# A nanobody against PRTRC system protein C

A phenylalanine on a helix is the landmark of this site on PRTRC system protein C from Comamonadaceae. Polar side chains flank it along the helix, and a short strand runs nearby. The binder is a 124-residue nanobody. Every structure and effect described here comes from computational prediction, and no binding was measured.

Target (possibly one domain of the protein): MALIAKTISRTFKFNGMTLADPSPEMDMETVKRFYANQYPELLNSVVEGPVTKGTVSTYTFIRAVGAKG

Starting nanobody: QVQLQQSGGGLVQAGGSLRLSCAASGRTSSVNSVGWFRQAPGKEREFVGGINLRTGDTTYADSVRGRFTISRDDAKATVYLQMNSLKPEDTAVYYCATPPQHFEGGELTISIIWGQGTQVTVSS

Predicted complex (target, then binder):
Amino acid sequence: MALIAKTISRTFKFNGMTLADPSPEMDMETVKRFYANQYPELLNSVVEGPVTKGTVSTYTFIRAVGAKG
Amino acid sequence: QVQLQQSGGGLVQAGGSLRLSCAASGRTSSVNSVGWFRQAPGKEREFVGGINLRTGDTTYADSVRGRFTISRDDAKATVYLQMNSLKPEDTAVYYCATPPQHFEGGELTISIIWGQGTQVTVSS
């Protein structure tokens, strides 16, 4: 019988969108590369967080563009 | 709903070539990019390469650059991974994945749809 333990799940935010975690063991740079195929602007972003509420940790990708105030 | 059906793969000698296929079905208009990943036994899943289906732009991991090529056939809603100059260290289960958009509770959400995986074994 396998033990089932609560784990912290991850979720990601970018530009008003909620992005699912591709794999719990994937580091932040690999997550970014995964999504950058569809959202190339992610390559020019930084990761903030996590902010953890309950069992969910939220990471936020923030576009670091100097032209945008 | 989107599903990804993978095909191709198998056993090949080092230096050989294989082509993997990733065919989308269901709401294929929601498939705007495809990524390829691989996982060898006891290792973490790693990025191999990807394609943006709106622009045609491709990216590749350094370990496969120059040897692997991603292409597509839009009429068949299929993305291909052409693997050349294969090495034993390329042995892994290969997965394709796509992050389609949908609305959930009035919020724009991106989920992940994975293909079922296909084994590639490269013998020396």

Numbering is sequential along each chain, not by an antibody scheme, and all mutations are in the nanobody. In the starting model, its CDR3 pairs backbone to backbone with target T18 and A20 and covers target F34 and Y35. CDR1 and CDR2 meet target N37 and Q38, while framework F37, F47 and W114 rest on target M26, F34, R33 and P22.

1. S33→K + N52→Y + I112→S. S33 hydrogen-bonds to target Q38, N52 bonds to the backbone of target N37, and I112 lies against target A20, P22, F34 and Y35. Predicted binding is reduced, and no reliable complex emerges. Crowding the helix with two larger residues or removing a hydrophobic anchor could each be responsible.

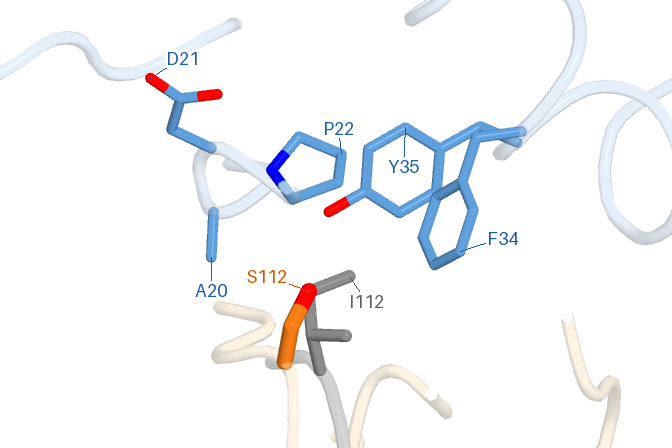
I112→S beside target A20, P22, F34 and Y35, with the old side chain gray, the new one orange and target residues blue. Only one of the repeated predictions is pictured each time, with dashes for its possible hydrogen bonds; some don't hold up in repeat predictions, and the text doesn't count them.

2. T59→N + P99→H + I110→M. T59 hydrogen-bonds to target N37, P99 rests on target F34 and Y35, and I110 touches target M17, L19, Y35 and Y39. Predicted binding is essentially unchanged. N59 and M110 reproduce the old contacts and H99 adds one with target Q38, but N32 loses its packing on that glutamine and S33 its bond to it. Gains and losses may cancel.

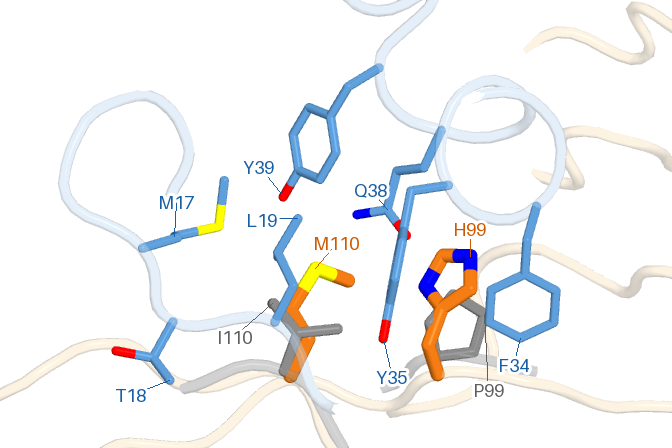
I110→M and P99→H with target M17, L19, F34, Y35, Q38 and Y39.

3. N52→S + L108→F. N52 both bonds to and leans on target N37, while L108 touches target M17 and pairs with the backbone of target T18. The variant scores about level with the starting design, which is retained. Both hydrogen bonds survive, though both packing contacts go, as does the bond from Q101 to target Y39. The lost contacts seem dispensable in this setting.

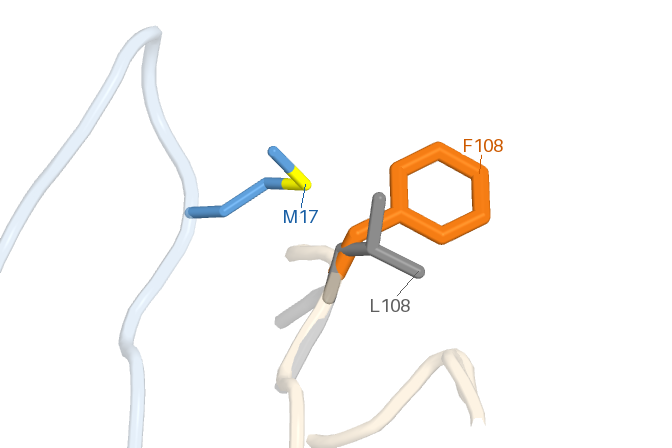
L108→F next to target M17.

4. N32→K + Q101→E + I110→V. N32 lies against target Q38, Q101 hydrogen-bonds to target Y39, and I110 sits between the target's strand and helix. Predicted binding is improved, making this the best design so far. K32 still touches target Q38, and E101 now packs against target Y39 as well as bonding to it. The smaller V110 keeps its backbone bonds and its contact with target L19. A carboxylate is a good partner for a tyrosine hydroxyl, but the credit cannot be divided among the three mutations.

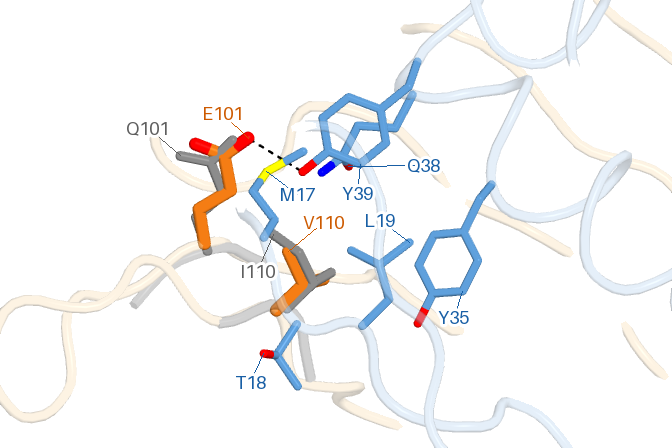
I110→V and Q101→E with target M17, T18, L19, Y35, Q38 and Y39.

5. G35→Y. With no side chain, G35 only grazes target F34. The mutation is expected to hurt binding. The tyrosine packs on target F34 and bonds to the backbone of target R33, but the nanobody shifts. Some new contacts form, while S33 lets go of target Q38 and N52 loses its bond to target N37. The rigid ring probably fits only by displacing its neighbours.

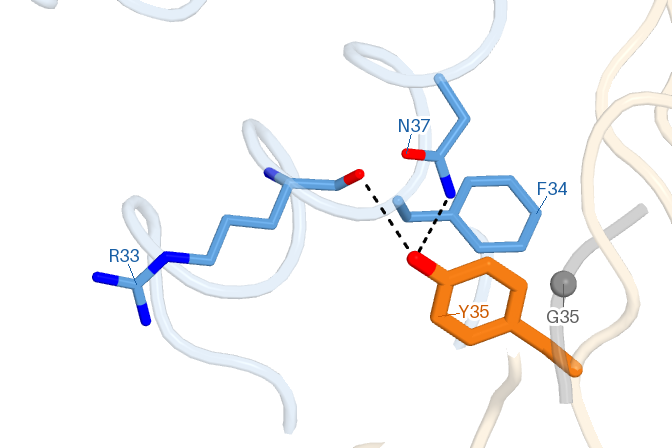
G35→Y near target R33, F34 and N37.

6. S33→L + P99→E + E107→I. S33 and P99 both hydrogen-bond to target Q38, the proline through its backbone, and E107 forms a salt bridge with target K13. The variant scores far below the best design so far and finds no dependable pose. It removes a hydroxyl and a charge pair and puts an acid beside target F34 and Y35, any of which could be costly.

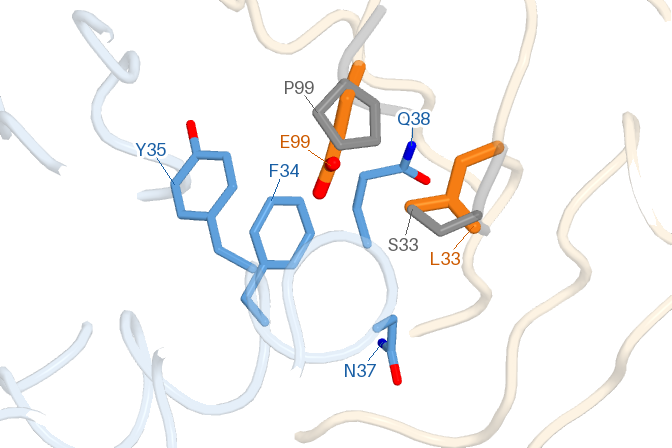
P99→E and S33→L with target F34, Y35, N37 and Q38.

7. G35→R. The glycine again offers target F34 almost no contact. This mutation is predicted to strengthen binding greatly and is carried forward. R35 lies along target F34 and hydrogen-bonds to its backbone, and the backbone of G50 gains a bond to target N37. Y60 loses its bond to target R33, but R65 also moves away from that like charge. Arginine's flexible stem and polar tip may let it fill a gap that the stiffer tyrosine could not enter without disruption.

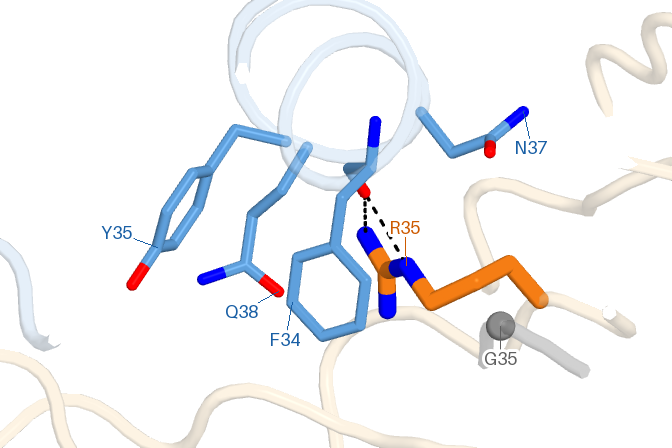
G35→R with target F34, Y35, N37 and Q38.

8. I112→L. The isoleucine nestles among target A20, P22, F34 and Y35. Predicted binding is sharply reduced, with no trustworthy pose. The two side chains are isomers that branch at different carbons, so this hollow appears to select for shape as well as hydrophobicity.

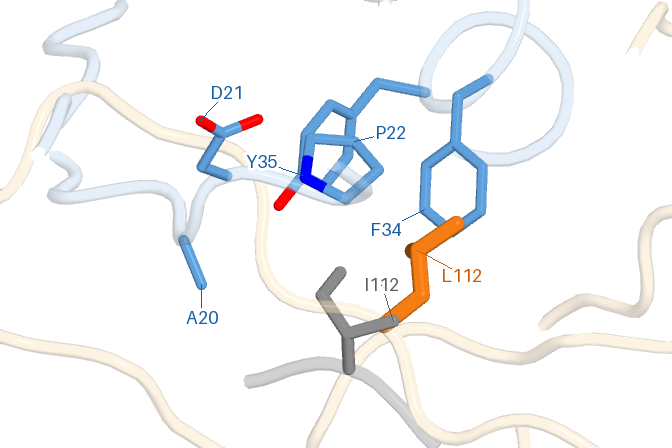
I112→L laid onto the earlier design's pose, with target A20, P22, F34 and Y35.

9. R35→L + T59→Q + P99→Y. R35 holds target F34, T59 bonds to target N37, and P99 contacts target F34, Y35 and Q38. Together the mutations are predicted to impair binding severely. L35 packs against the helix but cannot make arginine's hydrogen bond, and Q59 hardly reaches target N37. Y99 bonds to the backbone of target F34 and Q38, yet framework contacts with target T30 and R33 disappear. The new ring evidently does not offset the losses.

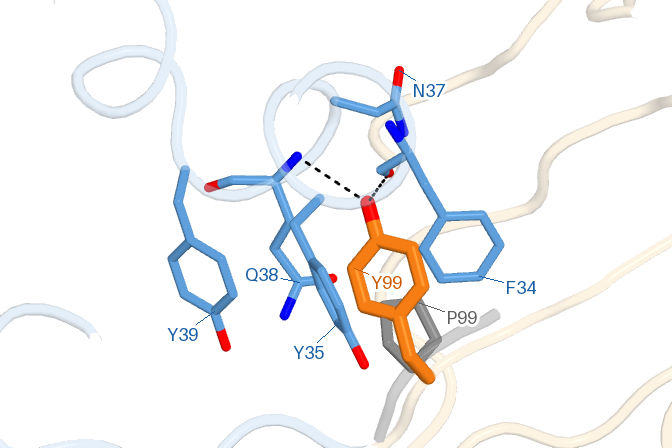
P99→Y with target F34, Y35, N37, Q38 and Y39.

10. S33→G + E101→D. S33 hydrogen-bonds to target Q38, and E101 to target Y39. This pair is expected to hurt badly, and the model cannot place the nanobody with confidence. Glycine lacks the hydroxyl and aspartate has a shorter reach, so either bond, or both, may be lost.

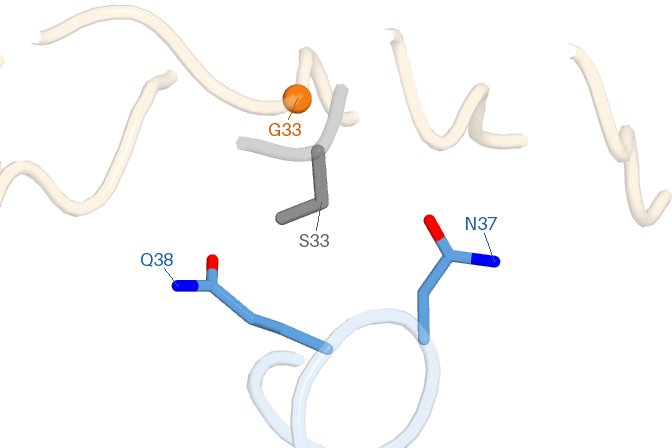
S33→G beside target N37 and Q38.

11. L108→T. The leucine rests on target M17 while its backbone pairs with target T18. Predicted binding is much reduced, and no convincing complex forms. Threonine offers less hydrophobic surface, but phenylalanine lost the packing on target M17 harmlessly in variant 3, so the contacts give no clear explanation.

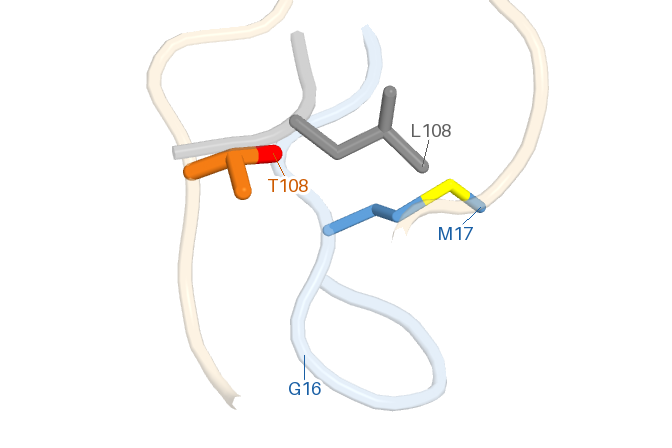
L108→T near target G16 and M17.

12. I51→H + T59→A + E107→Q. I51 just brushes target N37, and E107 by now only skims target K13 and T18, whereas T59 hydrogen-bonds to target N37. The variant scores far below the best design so far, with its pose unresolved. Alanine's inability to make that bond is one plausible cause, though histidine could also disturb the CDR2 fold.

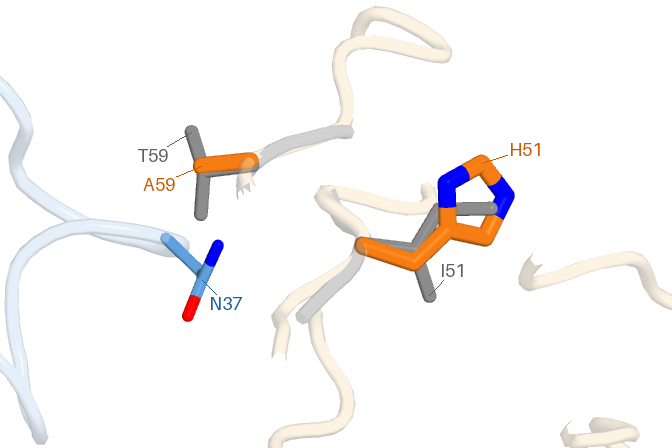
T59→A and I51→H laid onto the earlier design's pose, beside target N37.

13. P100→L + L108→T. P100 has no lasting contact with the target, and L108 meets target M17 and T18. The pair is predicted to improve binding, and both mutations are kept. T108 preserves the leucine's contacts, and L100 makes no consistent ones. E44 gains a contact with target E25, while P99 loses its packing on target F34 and its bond to target Q38. Only P100→L separates this from variant 11, so removing the proline may let CDR3 accommodate threonine, an effect the contacts do not reveal.

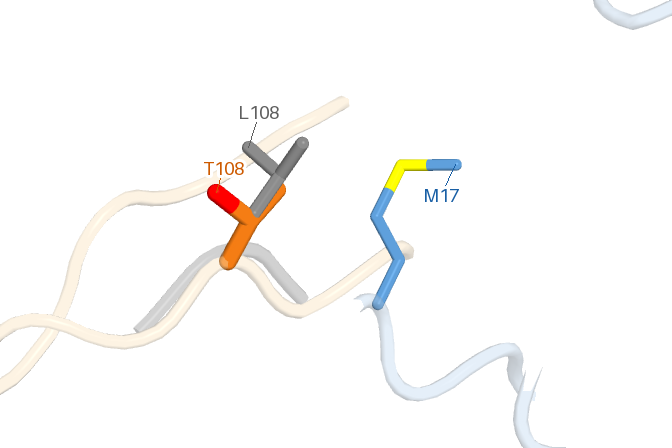
L108→T against target M17.

14. S33→T. The serine touches target N37 and Q38 and hydrogen-bonds to the latter. The mutation is predicted to weaken binding considerably. T33 keeps the bond, but G50 loses its own to target N37, and F37 and F47 come away from target T30 and R33. One extra methyl group seems enough to change how the nanobody sits on the helix.

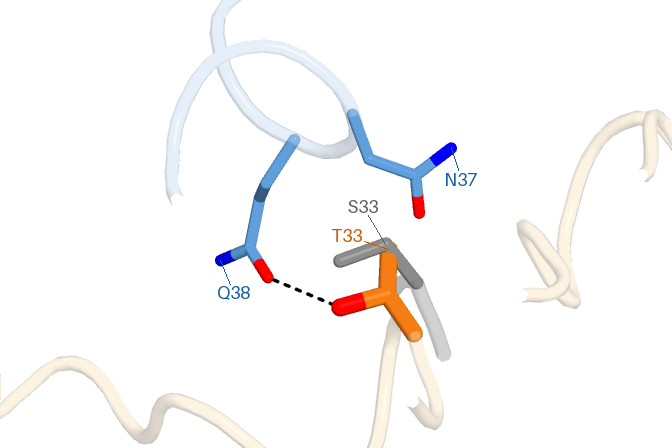
S33→T with target N37 and Q38.

15. V110→R. The valine packs on target L19, and its backbone pairs with target T18 and A20. Predicted binding is greatly reduced, leaving no credible pose. Isoleucine, methionine and valine have all been accommodated here, which suggests that a long, charged side chain is ill suited to this nonpolar patch.

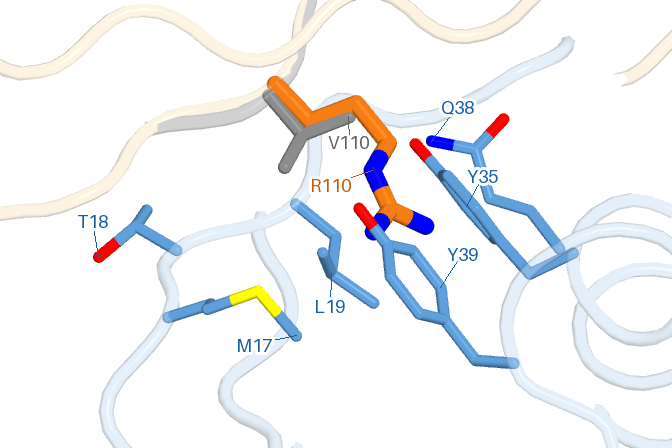
V110→R laid onto the earlier design's pose, with target M17, L19, Y35 and Y39.

16. S33→F + T108→A + I112→F. These residues contact target N37 and Q38, target M17, and the hollow by target F34, respectively. The combination is expected to hurt binding heavily and yields no settled complex. Either ring could be too large, since even subtle changes at 33 and 112 were costly on their own.

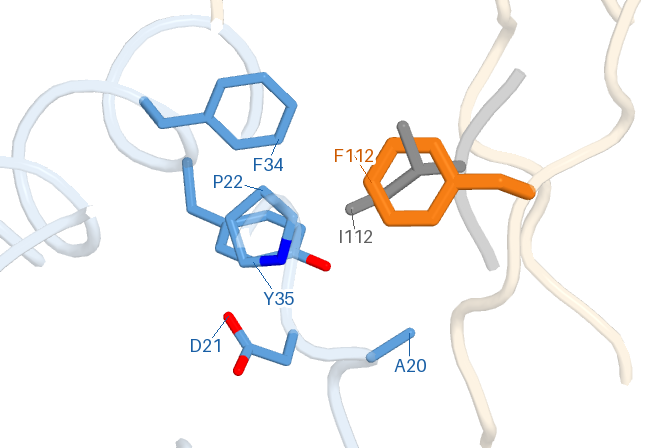
I112→F among target A20, P22, F34 and Y35.

17. S33→Y + V110→A. S33 bonds to target Q38, and V110 covers target L19. The variant scores well below the best design so far, and its placement is uncertain. Tyrosine may overfill one site while alanine underfills the other.

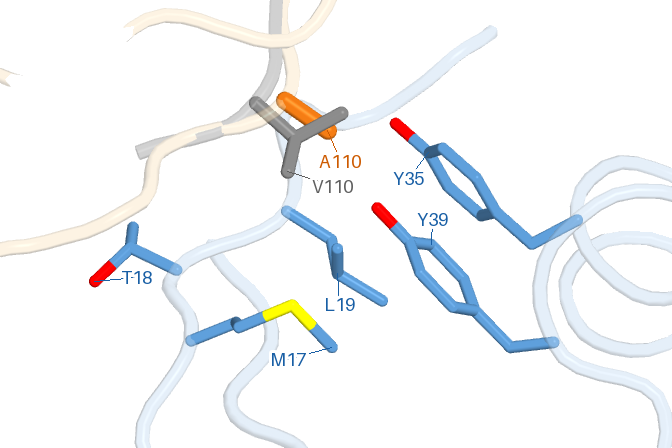
V110→A with target M17, T18, L19, Y35 and Y39.

18. S33→M + N52→I. The original residues hydrogen-bond to target Q38 and the backbone of target N37, respectively. Predicted binding is strongly reduced, without a reliable pose. Two nonpolar side chains now face a polar stretch of helix, probably leaving its bonding groups unsatisfied.

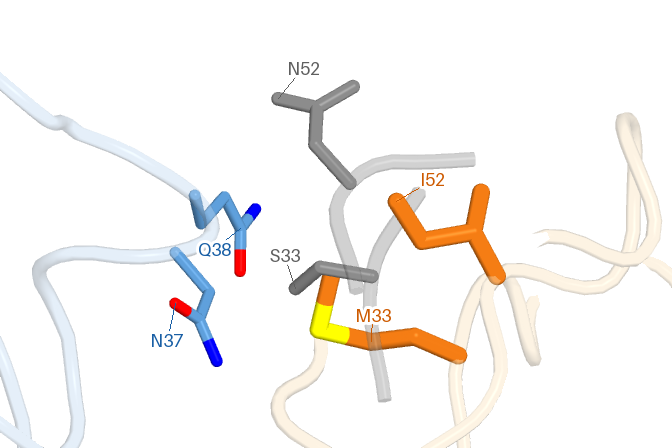
S33→M and N52→I beside target N37 and Q38.

19. G50→H + T109→L. The backbone of G50 bonds to target N37, and T109 scarcely touches target T18. These mutations are predicted to impair binding markedly. H50 packs on target N37 and L109 on target T18, but G50's backbone bond is gone, T59 loses its bond to target N37, and S33 no longer packs on the helix. Histidine may wedge this polar cluster apart, although it is not tested alone.

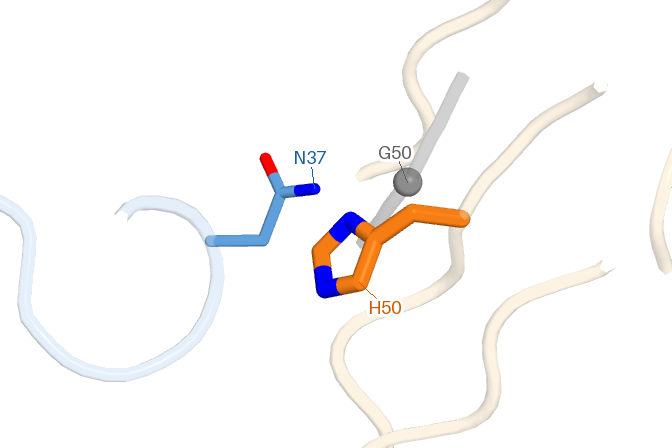
G50→H next to target N37.

The best design overall is variant 13, carrying N32→K + G35→R + P100→L + Q101→E + L108→T + I110→V. It scores far above the starting nanobody, and its interface is modelled with confidence.

Final nanobody: QVQLQQSGGGLVQAGGSLRLSCAASGRTSSVKSVRWFRQAPGKEREFVGGINLRTGDTTYADSVRGRFTISRDDAKATVYLQMNSLKPEDTAVYYCATPLEHFEGGETTVSIIWGQGTQVTVSS

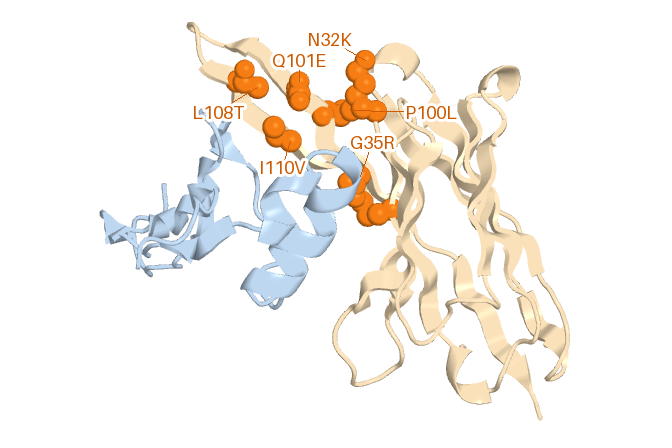
The final complex, with the target pale blue, the nanobody pale orange and the mutated side chains as orange spheres.

The predictions favor a binder that surrounds target F34 closely. Arginine at nanobody position 35, supplying both packing and a hydrogen bond to the target's backbone, gives the clearest gain. Isoleucine at 112 fits the adjoining hollow, supported by framework F37 and W114.

At target N37 and Q38, the predictions favor compact residues that can hydrogen-bond: serine at nanobody position 33, glycine at 50, and small polar side chains at 52 and 59. Glutamate at 101 suits target Y39. Along the target's strand, they favor intact backbone pairing through nanobody positions 108 and 110, a medium-sized hydrophobic side chain at 110, and threonine at 108 only in company with leucine at 100.

The changes to avoid are replacements for nanobody S33 or I112, even conservative ones, tyrosine at 35, arginine at 110, and added bulk that disturbs the hydrogen bonds around target N37.